# Shaping a nanobody against an Imm53 family immunity protein

The target is an Imm53 family immunity protein from Actinoplanes.

Target sequence: MVLPDRVADDYFDYLANWYAAQCDDDWEHEFGIRLQTLDNPGWNLQIDLVGTELEGQVLGMTRRDLEGGGWIVVAADGALFEVSCDPMSLRLAIHEFKQLVESD

Starting nanobody, numbered sequentially along the chain: EVQLVESGGGLVQAGGSLRLSCVASGITISDHWMAWYRQPPGNERDWVATIHRGNTDYADSVKGRFTVSRDNAKNTLYLQMNSLEPEDTATYYCWDFRNDIWGQGTLVTVSS

Co-folded model of the target and the binder:
Amino acid sequence: MVLPDRVADDYFDYLANWYAAQCDDDWEHEFGIRLQTLDNPGWNLQIDLVGTELEGQVLGMTRRDLEGGGWIVVAADGALFEVSCDPMSLRLAIHEFKQLVESD
Amino acid sequence: EVQLVESGGGLVQAGGSLRLSCVASGITISDHWMAWYRQPPGNERDWVATIHRGNTDYADSVKGRFTVSRDNAKNTLYLQMNSLEPEDTATYYCWDFRNDIWGQGTLVTVSS
């Protein structure tokens, strides 16, 4: 019997905590986070930056090929952070947002 | 089924102009980051221009000569290429950021 109890760094918890921190009975009525699957299979994650501490943050659009045939694309225009990625790279997509939040 | 189809490429003399079109089907691209890339013969694919809403950006090598635009009613992306140089010879691809989907490309050959 193996009884490992491991508290993994959960990127979904990161998103949930960040989202909850933005909610003030006003922001969440107009803005939020959208996660959807893509037809050319993959994930798309959109996070509104307006009204948050990230408003005005700009990332030039980048596309990266990943090991094993994966891919990820990232951009931010000051109002919206957007990332798309292959089906297996959702953790990396969330990591890109975390990097934006934690960069100075 | 999501598809991007480029057209408008061809043979043109240096100094000439061409307009490329990229028609999207299966998606609406009006609020997408969209881009043009080009692949010169025997070389890697290079970024040319990006458009998102009213914001455009260009590679230094084409700035002032190329203009990216979009017609939302026709779900079509354009690349107006003026003052073409032989170094602009390449297969041009449109690209949709959100879906990471490429068109099949349209060949532009600029002769001296």

All structures and outcomes here are computed rather than measured, with each effect judged at the predicted interface.

## CDR3 and its neighbours

What does F97Y+N99D do to the starting nanobody, the first reference? In CDR3, F97 rests against target M61, V73, V74, A75 and E82, while N99 makes a backbone hydrogen bond to target N40.

Computed binding goes down sharply. The mutant cannot be placed reliably on the target, so there are no contacts to explain the loss or assign it to either mutation.

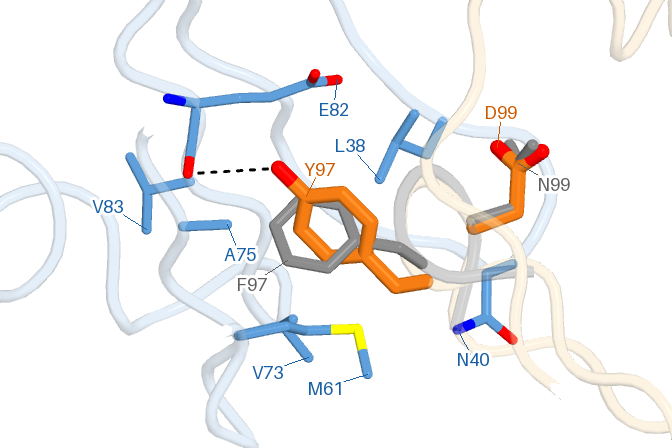
F97Y+N99D is shown near target N40, M61, V73 and E82, with old side chains gray, new ones orange and target residues blue. Dashes in these pictures mark polar contacts in a single prediction; some don't hold up in repeat predictions, and the text doesn't count them.

How does F97L fare, putting leucine in place of the ring that touches target M61, V73, V74, A75 and E82?

Predicted affinity falls. L97 reaches only target V73 and E82, so it is probably too short to cover this largely nonpolar patch.

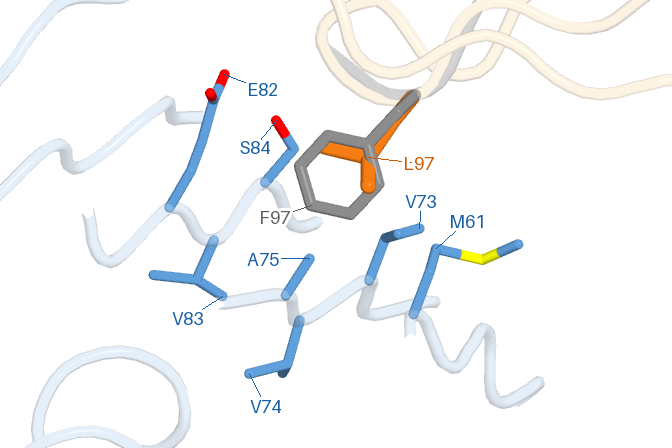
F97L is shown with target M61, V73, A75 and E82.

What follows when D100N removes a charge from CDR3? D100 forms a salt bridge with target R63, lies against target W71 and makes a backbone hydrogen bond to target N40.

The modelled interaction gets stronger, and this mutant becomes the reference. N100 keeps the N40 and W71 contacts and now hydrogen-bonds to R63, while binder V2 gains a backbone hydrogen bond to target D39. The salt bridge appears dispensable, perhaps because a neutral side chain sheds water more easily beside W71.

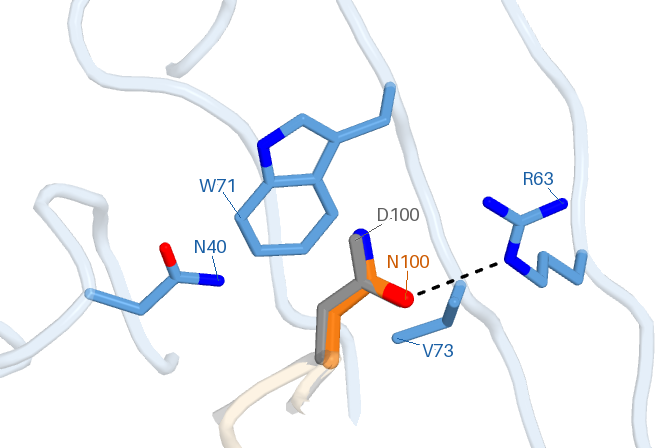
D100N is shown among target N40, R63 and W71.

What is the effect of N55Y+F97M? N55, in CDR2, has no consistent contact with the target, whereas F97 covers the patch around target M61, V73 and A75.

Predicted affinity rises, and both mutations join the reference. Y55 meets target G60. M97 keeps the ring's partners, adds target V83 and makes a backbone hydrogen bond to target S84, although binder V2 leaves target D39. A flexible methionine may follow the target's strands more closely, and tyrosine may widen the interface, but their contributions cannot be separated.

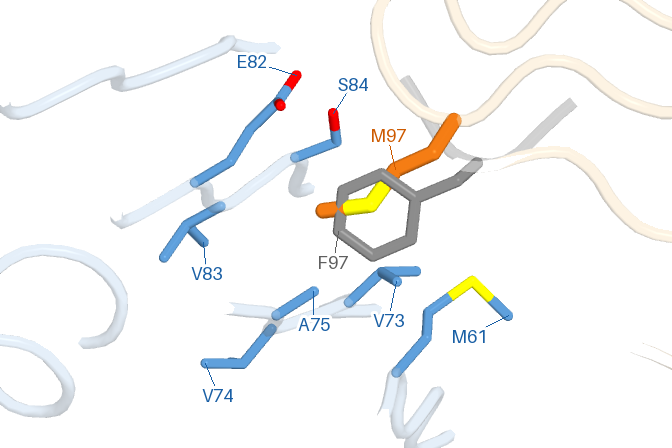
F97M is shown against target M61, V73, V83 and S84.

## The surface from target D77 to V73

What happens with W33N? This CDR1 tryptophan lies across target M61, A75, A76 and D77.

The mutation is predicted to diminish binding greatly. N33 only grazes target M61 and A75, and binder H52 and Y55 lose their packing against target D77 and G60, respectively. A small polar group apparently cannot replace a broad ring that may also steady neighbouring CDR2.

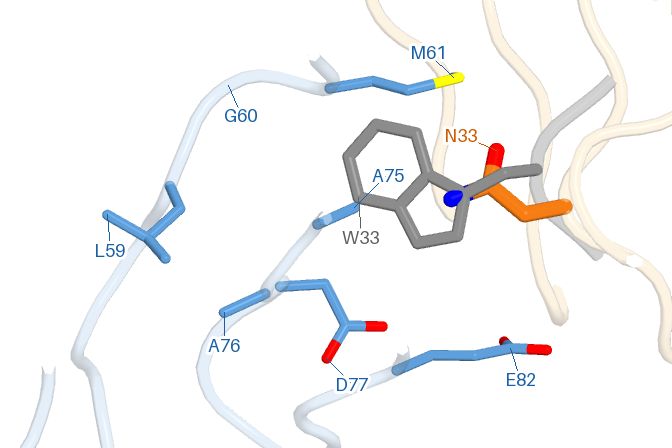
W33N is shown beside target M61, A75, A76 and D77.

How does R53H+M97I compare with the reference? R53, in CDR2, forms a salt bridge with target D77, and M97 spans target M61, V73 to A75, and E82 to S84.

The modelled interaction gets much weaker. H53 scarcely reaches D77, and I97 retains only M61 and V73. Either the missing charge pair or a poor fit of branched isoleucine against the strands could be responsible.

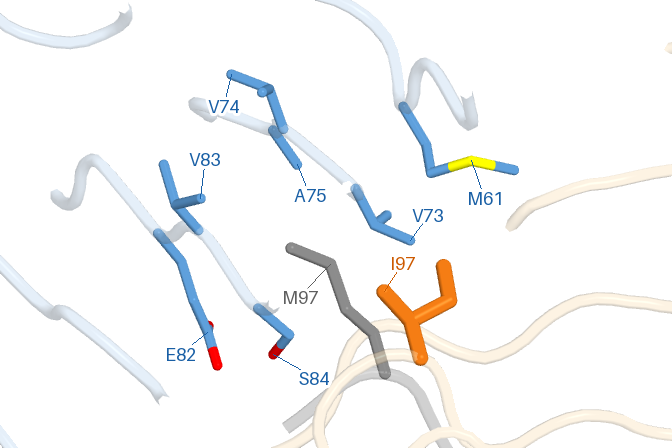
M97I is shown with target M61, V73, E82 and S84.

## CDR3 at target E82 and N40, and the interface rim

What does R98S do? In CDR3, R98 lies along target Q46 and E82 and forms a salt bridge with the latter.

Predicted affinity falls steeply. S98 hydrogen-bonds to E82 and makes a backbone hydrogen bond to target S84, but its salt bridge is gone, as is the one between binder R53 and target D77. Hydrogen bonding alone seems a poor substitute for arginine's charge and reach.

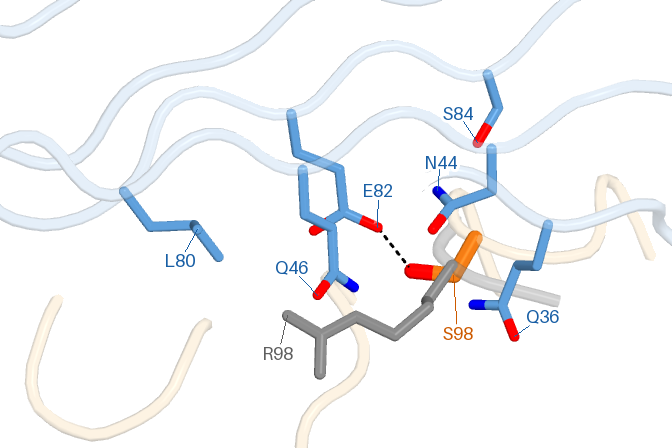
R98S is shown near target Q46, E82 and S84.

What comes of R98W+N100S? R98 engages target Q46 and E82, while N100 hydrogen-bonds with target N40 and leans on target W71.

Computed binding goes down a long way, and no dependable arrangement of the complex emerges. Losing the positive charge beside E82 is a plausible cause, given R98S, but N100S may contribute too.

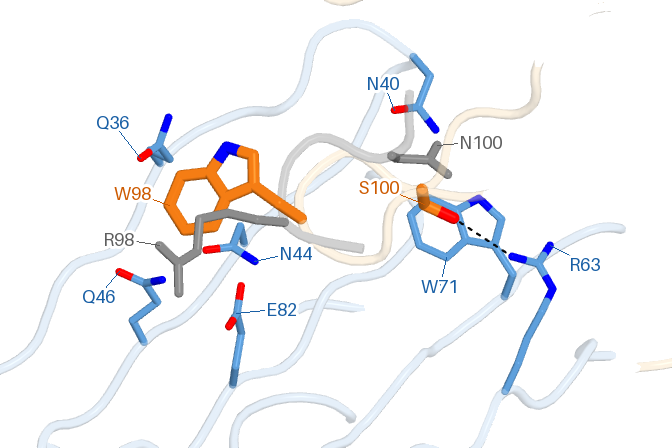
R98W+N100S is shown with target N40, Q46, W71 and E82.

How does the interface respond to N100P, which puts proline where asparagine hydrogen-bonds with target N40 and touches target W71?

The modelled interaction gets far weaker. P100 still touches both residues but makes no hydrogen bonds to N40. Proline lacks a backbone NH and a polar side chain, and it constrains the loop, any of which could account for the loss.

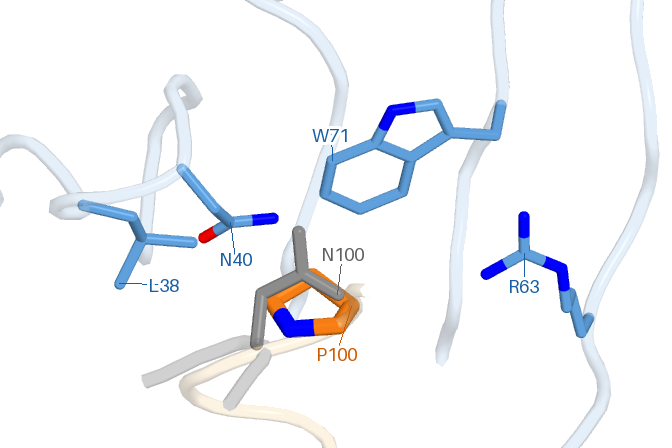
N100P is shown beside target L38, N40 and W71.

What changes with Y55L+I101V? Y55 sits against target G60, and I101, in CDR3, only brushes target N40.

Predicted affinity falls. L55 has no lasting target contact, while V101 remains as marginal as isoleucine was. This suggests that the missing tyrosine matters more, though neither mutation is tested alone.

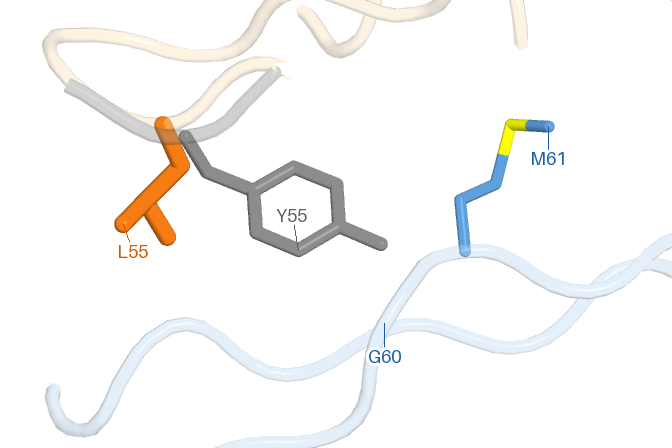
Y55L is shown near target G60 and M61.

## CDR1 and CDR2 around target D77

What is the result of W33F+H52R? W33 covers target M61, A75, A76 and D77, and H52, in CDR2, touches and hydrogen-bonds to that same aspartate.

The pair is predicted to boost binding and is carried into the reference. F33 gives up M61, keeps A75 to D77, and adds target L80 and E82. R52 forms a salt bridge with D77 and also touches L80. Binder R53 loses its own bridge to D77, and binder Y55 shifts from target G60 to V58 and D77. The smaller ring and longer cation may fit well together, but neither can claim the gain alone.

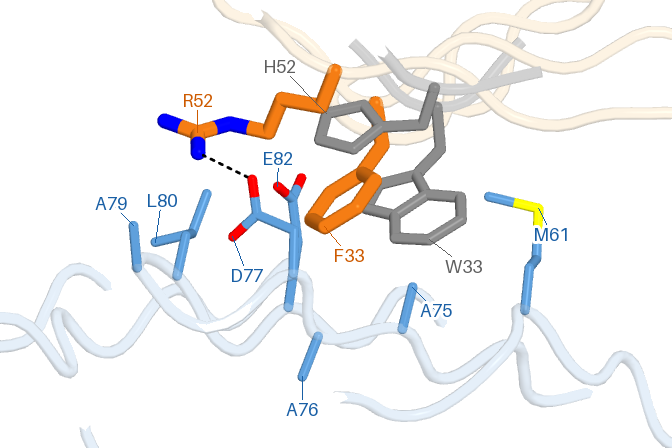
W33F+H52R is shown with target A75, D77, L80 and E82.

Where does R52I lead, replacing the arginine that pairs with target D77 and touches target L80?

Computed binding goes down markedly. I52 still contacts D77 but offers it no charge or side-chain hydrogen bond. Binder R53 regains its bridge to D77 without making up the difference, which suggests that position 52 is the better place for that partner.

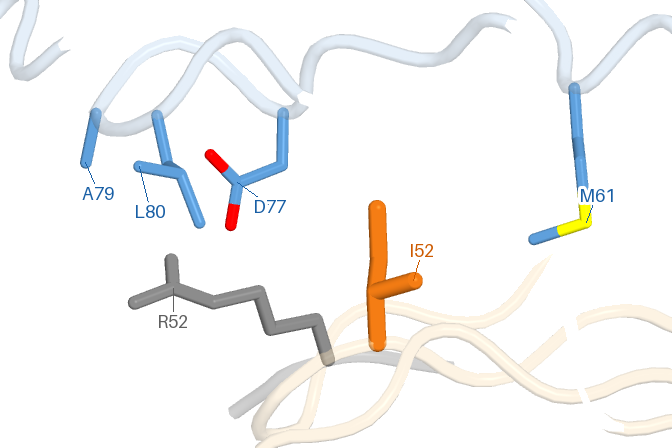
R52I is shown beside target D77, A79 and L80.

What about F33V, at the ring that contacts target A75, A76, D77, L80 and E82?

Predicted affinity falls sharply. V33 is left with a glancing contact to target M61, and binder R52 loses its salt bridge with D77. Together with W33N, this implies that the position needs an aromatic ring's breadth, and that being nonpolar is not enough.

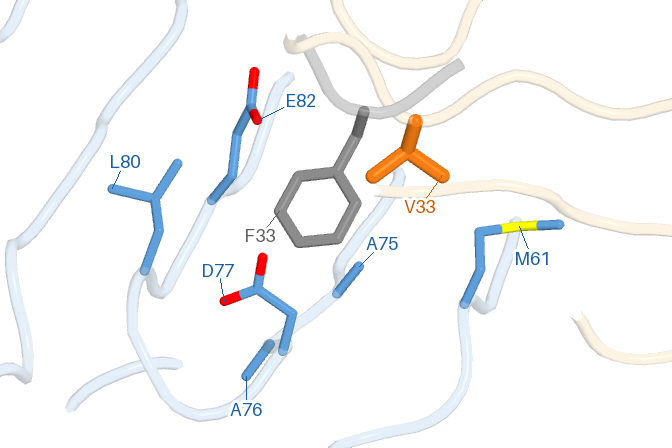
F33V is shown among target M61, A75, D77 and L80.

## Across the binding loops

How does F33I+R98W turn out? F33 covers target A75 to D77, L80 and E82, while R98 hydrogen-bonds to target Q46 and pairs with the charge of E82.

These mutations are predicted to diminish binding severely. The mutant's placement is too uncertain for contacts to be read. It removes both a ring and a charge that single mutants suggest are important.

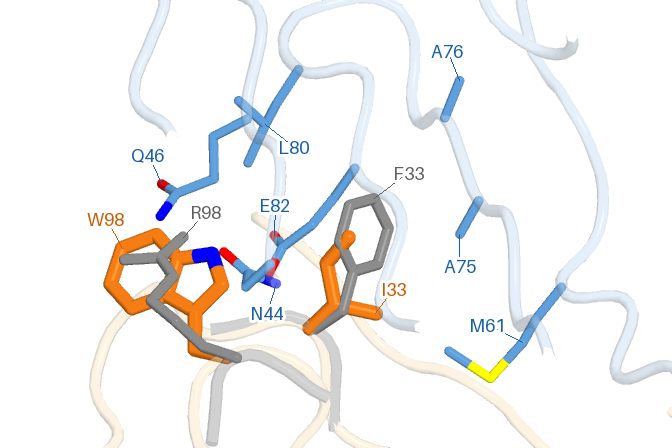
F33I+R98W is laid onto the earlier design's pose, near target Q46, A75, L80 and E82.

What does R52K+Y55W do to CDR2's hold on the target? R52 bridges to target D77 and touches target L80, and Y55 rests on target V58 and D77.

The modelled interaction gets much weaker. K52 keeps the salt bridge but loses L80, W55 moves to target G60, and binder F33 loses target L80 and E82. Keeping the charge pair is apparently insufficient, and the shape of either new side chain may disturb the fit.

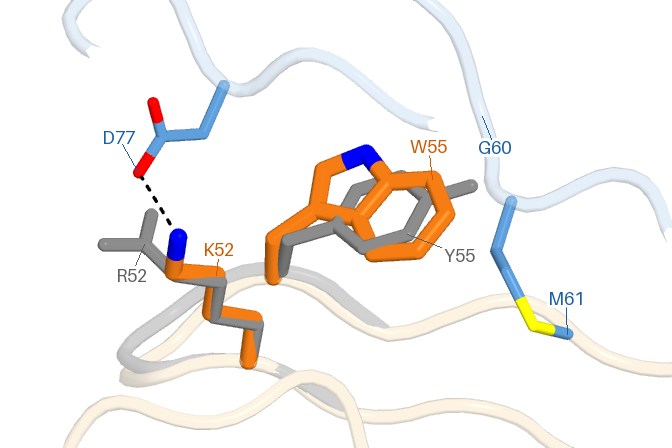
R52K+Y55W is shown near target G60, M61 and D77, with the old binder laid onto the new pose.

What is the effect of N100T, where asparagine hydrogen-bonds to target N40 through backbone and side chain and lies against target W71?

Computed binding stays about level, and the reference keeps N100. T100 preserves those interactions and also touches target L38. Either neutral polar side chain seems able to do the job.

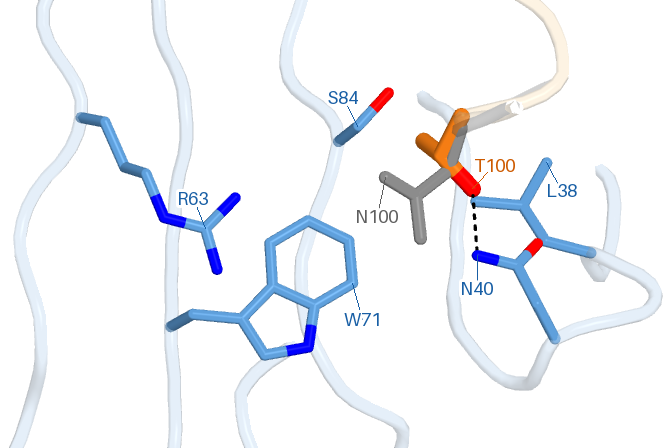
N100T is shown with target L38, N40 and W71.

How does A35V+Y55N fare? A35, in CDR1, touches target M61, and Y55 lies against target V58 and D77.

Predicted affinity falls. V35 still meets M61, while N55 loses V58 but hydrogen-bonds to the backbone and side chain of D77. Those bonds may not repay the lost ring packing, although valine's extra bulk could also be a cost.

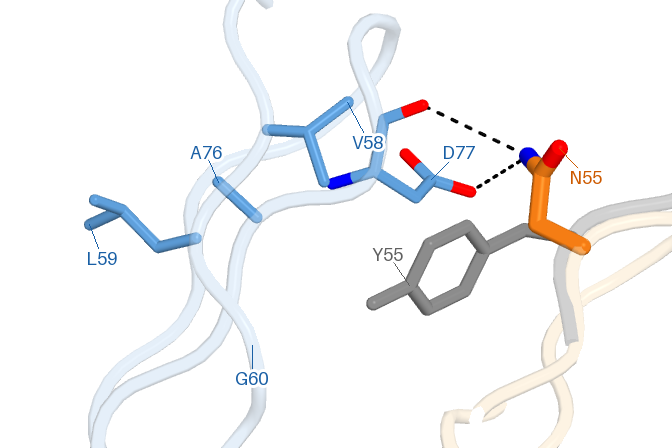
Y55N is shown near target V58, G60 and D77.

## The whole interface

The best design is the reference established by W33F+H52R. It carries W33F+H52R+N55Y+F97M+D100N, its interface is confidently modelled, and its predicted affinity is far above that of the starting nanobody.

Final sequence: EVQLVESGGGLVQAGGSLRLSCVASGITISDHFMAWYRQPPGNERDWVATIRRGYTDYADSVKGRFTVSRDNAKNTLYLQMNSLEPEDTATYYCWDMRNNIWGQGTLVTVSS

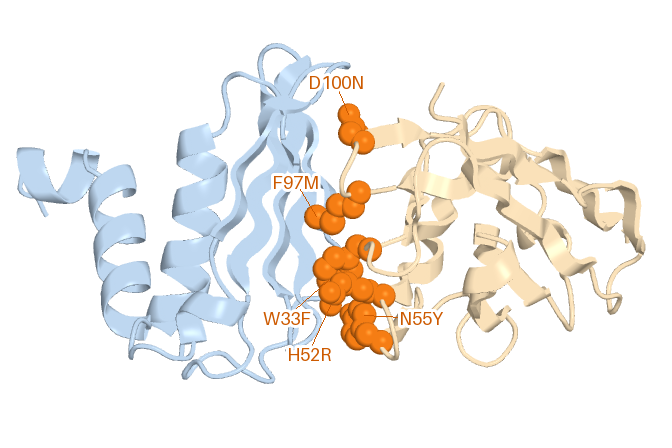
The final complex is shown with the target pale blue, the binder pale orange and side chains that differ from the start as orange spheres.

In CDR1 and CDR2, the predictions favor an aromatic ring at binder position 33 over target A75 to D77, arginine at 52 to pair with target D77, and tyrosine at 55 beside target V58. Binder A35, Y37, T50 and W95 surround target M61, though their individual importance is not isolated.

In CDR3, they favor a nonpolar side chain with good reach at 97, methionine in the best design, across the target strands bearing V73 and E82. They also favor arginine at 98 for target E82 and Q46, and neutral asparagine or threonine at 100, with backbone hydrogen bonds from binder 99 and 100 to target N40.

The predictions disfavor small side chains at binder position 33, leucine at 97, proline at 100, and loss of arginine at 52 or 98. Lysine at 52, replacements for tyrosine at 55, tyrosine or isoleucine at 97, and tryptophan at 98 also merit caution, although each is seen only alongside another mutation.